Researcher: The target is an S9 family peptidase from an Acidobacteriota bacterium, possibly a single domain of it: MNLPDLKQIAAVNRSTHPIARWPLTFESNFPMALDAANHRLFVATRTPPRFLVFDTNSGRLVATLPAVQDADDLYYDSARRRVYIPGGEGYISVFRQDDADHYDLLAKVDSAIGARTAGYFGKGRKAFDRFYLAVPARADHGAEIWIYTAQD

The starting design is a 91-residue minibinder: QNNPLRPEFRIRIDEFADNFLHGLDRLFDVLFEEFGADDEETAAEVARLLVRFFKAFGGDDDESLARLERFMRERFGGERFVYPVRYRFFV

Computed backbone of the complex, before any changes:
């Protein structure tokens, strides 16, 4: 699969529709999250595997970084200014948001092959700073939920 | 910070594959007991996560989705069940 995700995103970006309608257009195709305070939309793509940052006012592509393969979720941690992208390749991409315009890969956190679905509640309570990863059954054991805690 | 997500522990859902209804109940209890009683928004998020995890554990065929729909109706949609926080309707 060459660049179909990037072509689809570029086609939507060039459309006459306002950028505010992007989440409705993308909802079934790409994992995404919003940093509303900074007018940023975060998107994960699979082909190629990328982390993308868009300005919601203009639709401008602000940043693009390599990300984990087979991503299916994306969460924004506003308290720590990080983006979490689990992927079936077997790690979680963690990106640091230095500011609205600058992003770096902070870590590749070990996970499991096929584990690309997660929950993160991030609401400022201790129990909601946890990252929950669905790990499908493997040859040597059944399905599991792996639990991580976001560190300051 | 070198370790932004620290591993804590793992919860086994072994019975999910062998006894579908017990696995679904176990997953619901784990997700809801920890987070679902605090407020309506949190409970709705937990219910959506239940569906996503169920599918991630292999419950995306027609039979499995029918079982999930029945479970959600029995737990959250029955006339005699009154929950203070309503869950979003699921397939």

What does the site look like?

Modeller: Every structure and binding outcome here is a computational prediction, not a measurement. The binder's first strand pairs with the target backbone from A143 to Q151, while its third helix lies across target T117 to F121 and Y132 to P136. Each design mutates the template, meaning the best binder so far.

Researcher: Could P4L+F53L boost binding?

Modeller: No, it likely reduces binding sharply. Binder P4 nestles against target V94, L106, A107 and V109; leucine keeps only L106 of these. Binder F53 spans target T117, A118, Y132, L133, A134 and I145; leucine holds just I145. Either loss could be responsible.

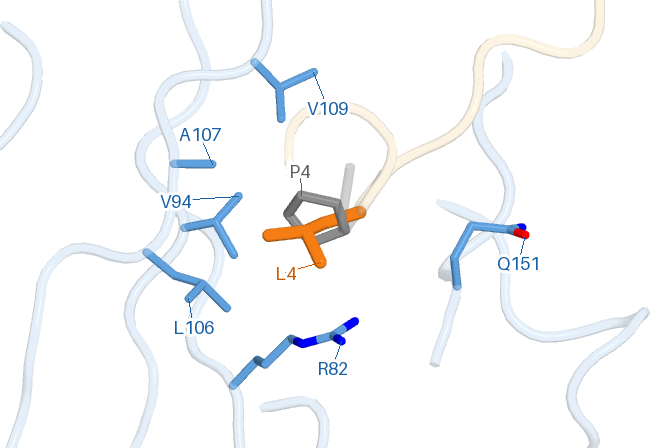
P4L beside target V94, L106, A107 and V109, with the old side chain gray, the new one orange and target residues blue. Only one of the repeated predictions is pictured each time, with dashes for its possible hydrogen bonds; the text counts only contacts that most of the models share.

Researcher: Does P4I give better affinity than the template?

Modeller: No, predicted affinity is about equal, so the template stays. Isoleucine trades target A107 and V109 for R82, retaining V94, L106 and the backbone hydrogen bond to Q151. Proline seems dispensable, which casts more suspicion on F53L.

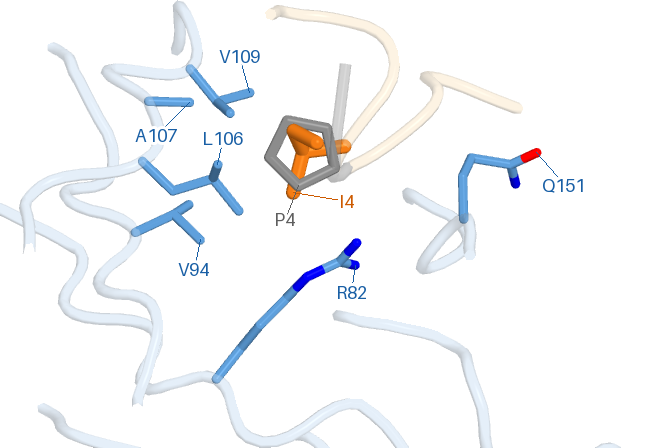
P4I with target R82, V94 and L106.

Researcher: Is F9H+R12E+F53I favourable or unfavourable?

Modeller: Unfavourable, as modelled. Binder H9 preserves the contacts with target I147, but E12 brings negative charge near target E144, and I53 reaches only I145. An aliphatic side chain may cover this broad patch less well than a ring, though the mutations are not separated.

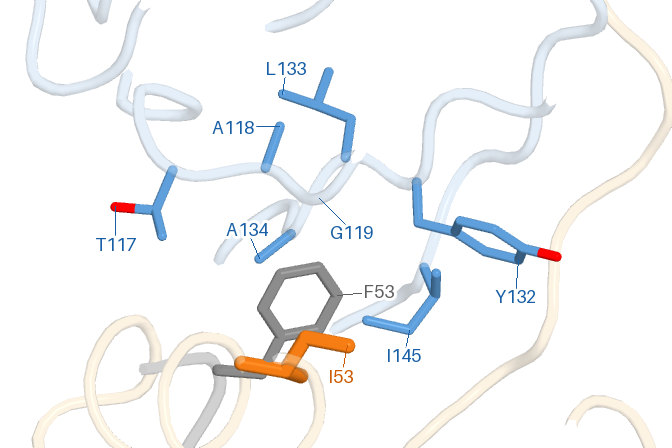
F53I with target T117, Y132, A134 and I145.

Researcher: What follows from L27Y+E45S?

Modeller: Decline, by prediction. Binder Y27 gives up leucine's contact with target I145 and merely grazes F121 and Y132. Binder S45 still meets target F121 but, being uncharged, loses the salt bridge to K123. Both may contribute.

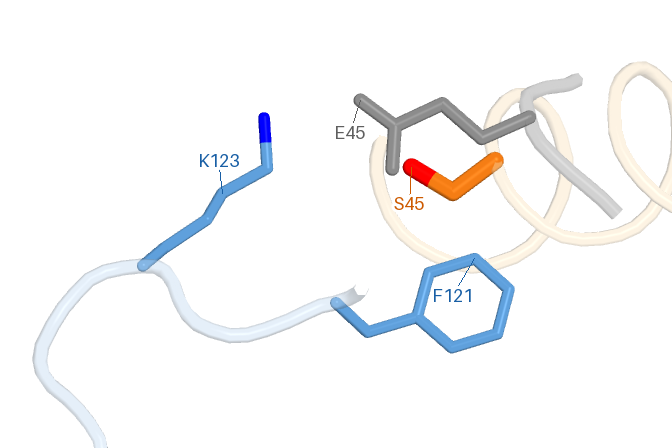
E45S with target F121 and K123.

Researcher: What would you expect F57I to do to binding?

Modeller: Probably weaken it. Binder F57, on the third helix, touches target A134, V135, P136, A143 and I145. Isoleucine retains only A143, presumably leaving this nonpolar patch poorly covered.

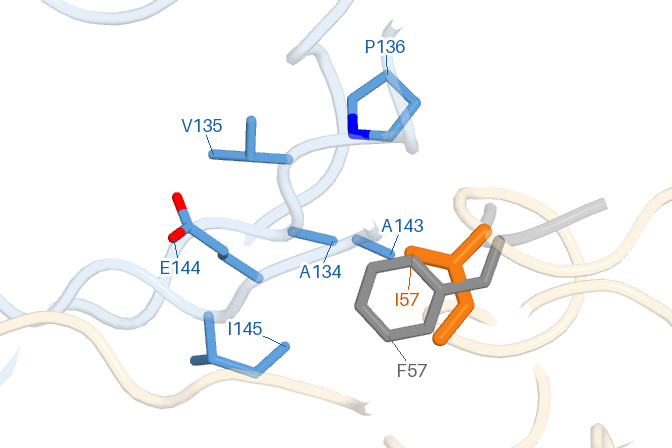
F57I with target A134, V135, P136, A143 and I145.

Researcher: How does binding shift, if at all, with F9Y+E45W?

Modeller: It shifts upward in the predictions, making this the template. Binder Y9 keeps its strand pairing with target I147 and adds a hydrogen bond to R130, plausibly through its hydroxyl. Binder W45 exchanges the target K123 salt bridge for contact with Y120 alongside F121. Elsewhere, binder E34 gains a hydrogen bond to target Y132.

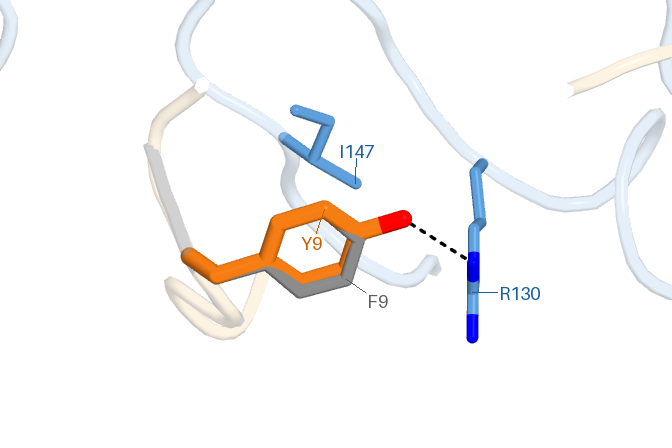
F9Y with target R130 and I147.

Researcher: Could W45D boost binding?

Modeller: No, binding likely stays level, and W45 remains. Aspartate loses target Y120, keeps F121 and forms a salt bridge with R125. Either the charge pair compensates for the ring, or the previous gain owes more to binder Y9.

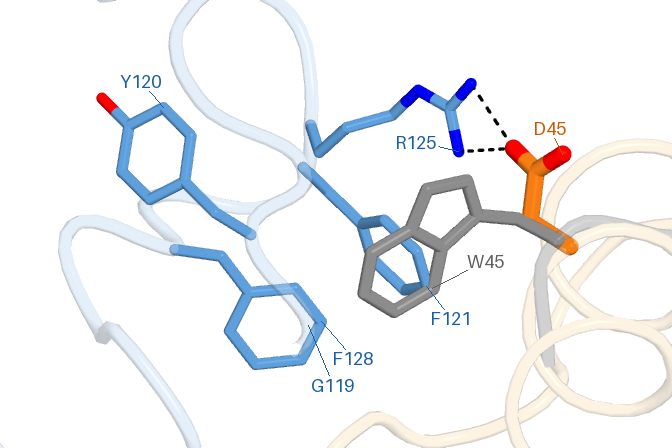
W45D with target Y120, F121 and R125.

Researcher: Does R6M improve on the template's affinity?

Modeller: Yes, computed affinity is better, and M6 joins the template. Both side chains rest against target Q151, with the same backbone hydrogen bond to T149, so the contacts leave the gain unexplained.

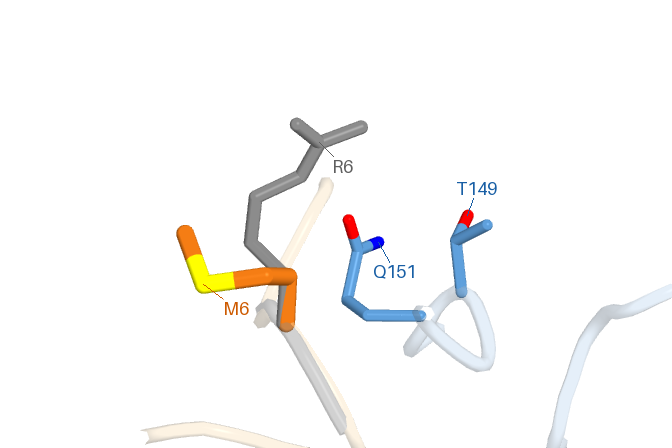
R6M with target T149 and Q151.

Researcher: Is E8A+F54A+F57L favourable or unfavourable?

Modeller: Favourable in the model, and all three carry forward. Binder A8 loses glutamate's contacts with target T149 but stays paired with I147. Binder position 54 has no consistent target contact either way. Binder L57 releases target P136 and E144 yet holds A134, V135 and A143, more than isoleucine manages, perhaps because it branches farther from the backbone. No single mutation can be credited.

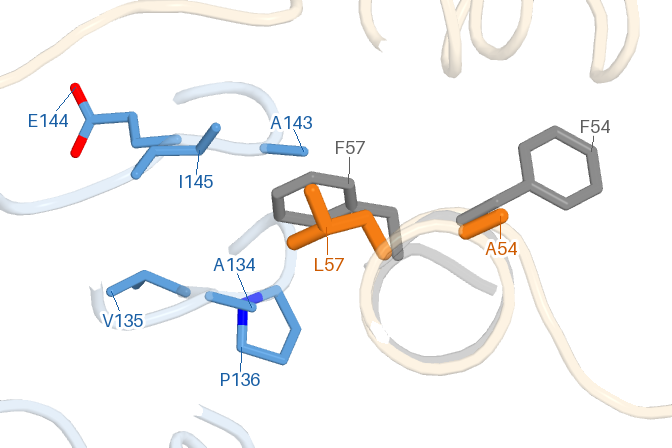
F57L and F54A, with target A134, V135, P136 and A143.

Researcher: What follows from A17L?

Modeller: Decline, predicted to be steep. Neither side chain at this first-helix position maintains target contact, yet binder E34 and F35 both lose target Y132. The bulkier leucine may disturb the binder's own packing and displace its second helix.

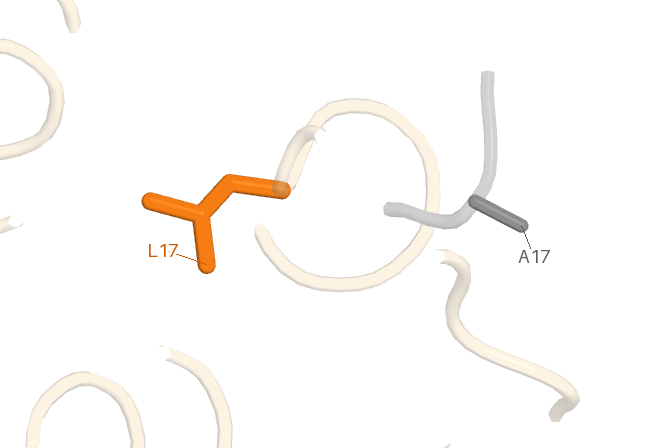
A17L, with the old binder laid onto the new pose and no target residue close enough to draw.

Researcher: What would you expect from F35L+F53S+V91F?

Modeller: Probably much weaker binding. Binder F35 sits against target A127, F128 and Y132, whereas leucine just brushes F121 and Y132. Small, polar S53 all but vacates the patch around target A134 and I145, and binder F91 finds no lasting partner. Removing two interface rings is the likeliest cause.

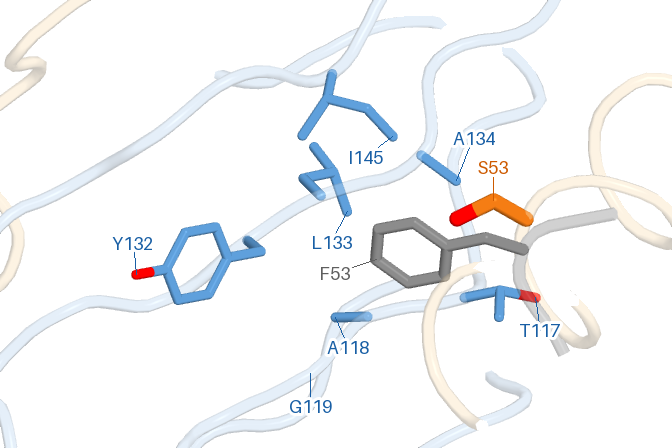
F53S with target T117, Y132, A134 and I145.

Researcher: How does binding shift with L27V+L31M+Y83W?

Modeller: It shifts far downward in the predictions. Binder position 27 only skims target I145 before and after, and position 83 stays off the interface. Binder M31 gains target F121 and Y132, but binder E34 loses its Y132 hydrogen bond and F90 leaves target E27. These changes hardly explain so large a drop; internal packing may suffer.

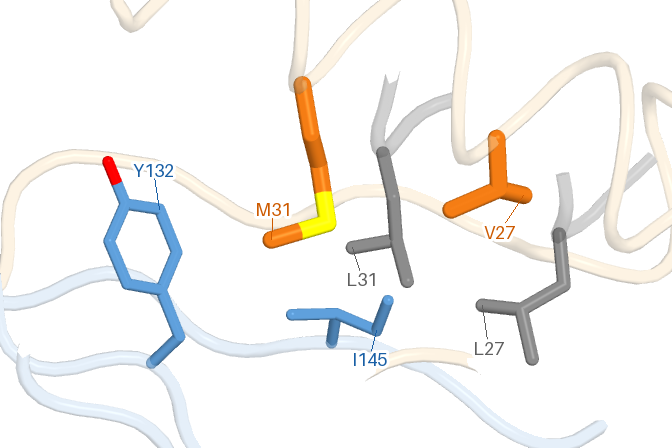
L31M and L27V with target Y132 and I145.

Researcher: Could R12A+L49K+F90W boost binding?

Modeller: No, it likely reduces binding greatly. Binder position 12 remains peripheral. Binder K49, replacing a leucine with little target contact, gains a salt bridge to target D73 and hydrogen bonds to Y75 and A118. However, binder W90 loses target E27, and binder R88 loses its bridge to target D72. The new polar contacts may not repay those losses or the cost of stripping water from lysine.

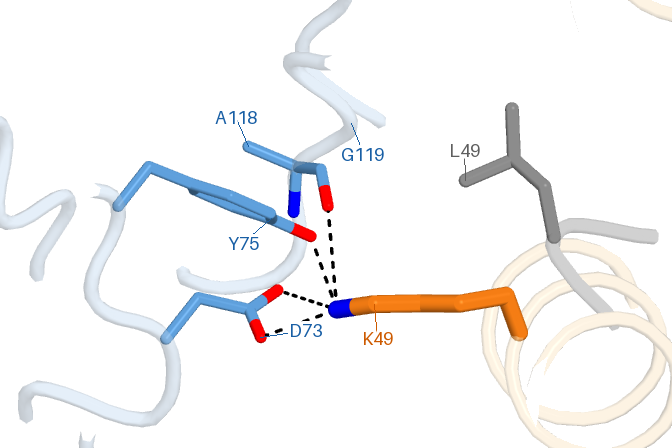
L49K with target D73, Y75 and A118.

Researcher: Does F35M+R52K give better affinity than the template?

Modeller: No, predicted affinity is poorer. Binder K52 preserves arginine's contacts with target D73 and T117 and adds hydrogen bonds to Y75 and A118. Binder M35 keeps target Y132 but swaps A127 and F128 for F121, while binder R88 loses its target D72 bridge. The missing ring is a plausible culprit, though not isolated.

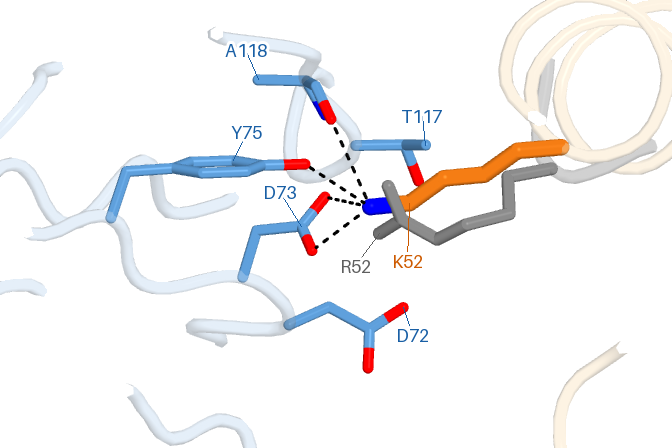
R52K with target D73, Y75, T117 and A118.

Researcher: Is D38E+R88D favourable or unfavourable?

Modeller: Unfavourable, as computed. Binder D38 pairs with target R125, a link that glutamate loses despite its equal charge. Binder R88 touches target P31 and bridges to D72 and D73; aspartate makes none of these contacts, as expected for an acid facing acids. Both loops lose anchors.

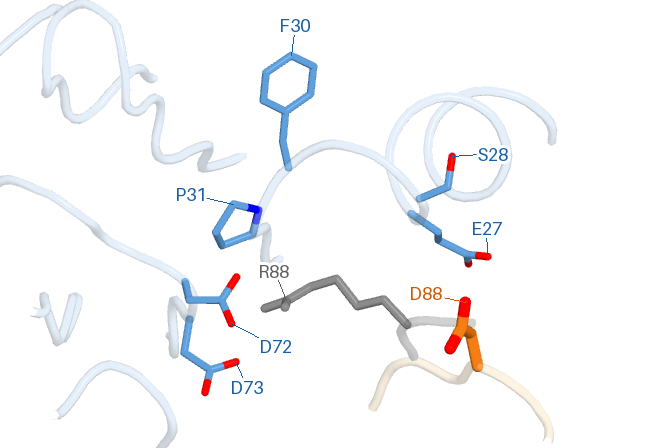
R88D with target P31, D72 and D73.

Researcher: What follows from P4D+Y9E+R52F?

Modeller: Decline, and the predicted fall is large. Binder D4 gains a salt bridge to target R82 but loses A107 and V109, placing charge on a mostly nonpolar patch. Binder E9 lacks tyrosine's hydrogen bond to target R130. Binder F52 lies along target T117 to G119 but cannot pair with D73. Any of these could matter.

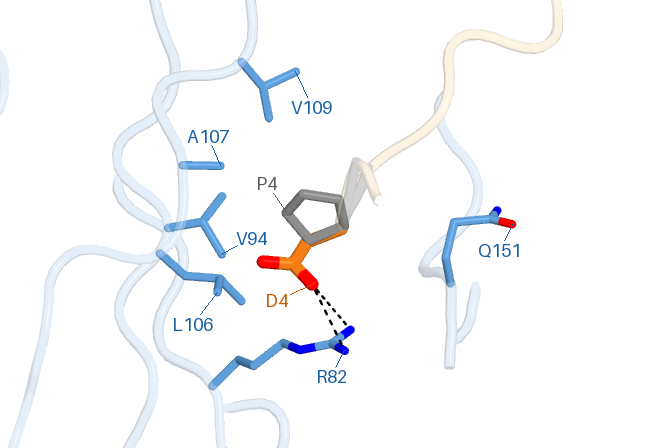
P4D with target R82, V94, L106 and V109.

Researcher: What would you expect from M6R+R12E?

Modeller: Probably no real change, so the template stays. Binder R6 meets target T149 and Q151 as methionine does. Binder E12 approaches target E144 without evident cost, suggesting it is not the main problem in F9H+R12E+F53I.

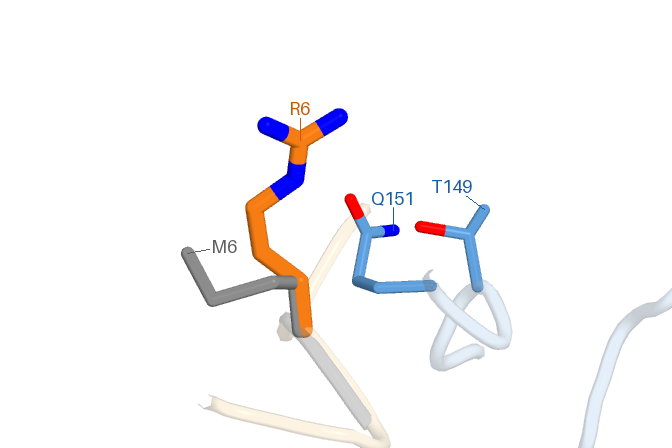
M6R, from the double mutant, with target T149 and Q151.

Researcher: How does binding shift with M6R alone?

Modeller: It doesn't shift in the predictions, and M6 stays. The contacts with target T149 and Q151 persist, although binder F35 loses target F128 and binder F90 loses target E27. Methionine's earlier advantage may depend on the surrounding sequence, or be less robust than it looks.

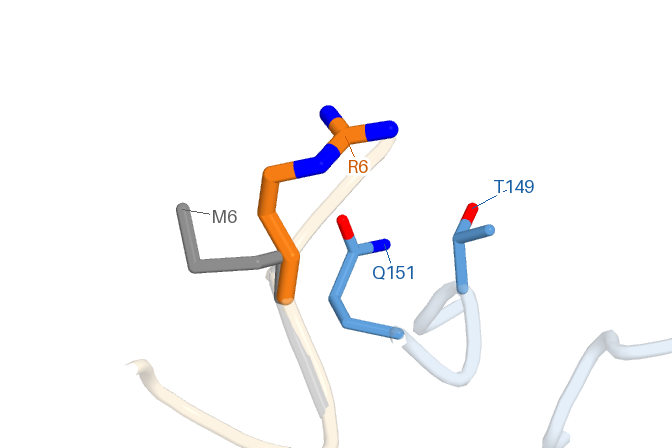
M6R with target T149 and Q151.

Researcher: Which design is best overall?

Modeller: The one carrying R6M+E8A+F9Y+E45W+F54A+F57L, predicted to bind far better than the start, with a confidently modelled interface: QNNPLMPAYRIRIDEFADNFLHGLDRLFDVLFEEFGADDEETAAWVARLLVRFAKALGGDDDESLARLERFMRERFGGERFVYPVRYRFFV

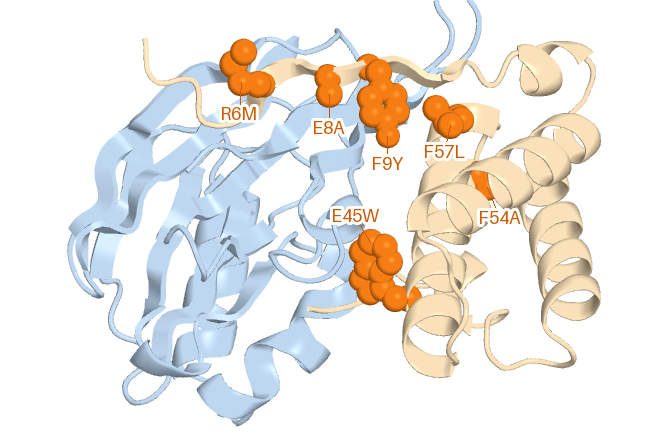
The whole final complex, target pale blue and binder pale orange, with side chains that differ from the start as orange spheres.

Researcher: What does this target want from a binder?

Modeller: The predictions favour a strand paired along target A143 to Q151, with binder L5 in the hydrophobic patch around target Y84, F131 and Y148, and tyrosine at binder 9 reaching target R130. They favour phenylalanine at binder 35 and 53, flanking target Y132, and leucine or phenylalanine over isoleucine at 57. Positive side chains at binder 52 and 88 suit target D73 and D72, and aspartate at binder 38 suits target R125. Much of this rests on combined mutations, and on contacts alone for L5.

Binder positions 6, 12 and 45 look tolerant, and 4 accepts isoleucine. The predictions argue against extra bulk at binder 17, losing the rings at 35 and 53, and placing an acid at 88. New salt bridges do not rescue the designs that also give up established contacts.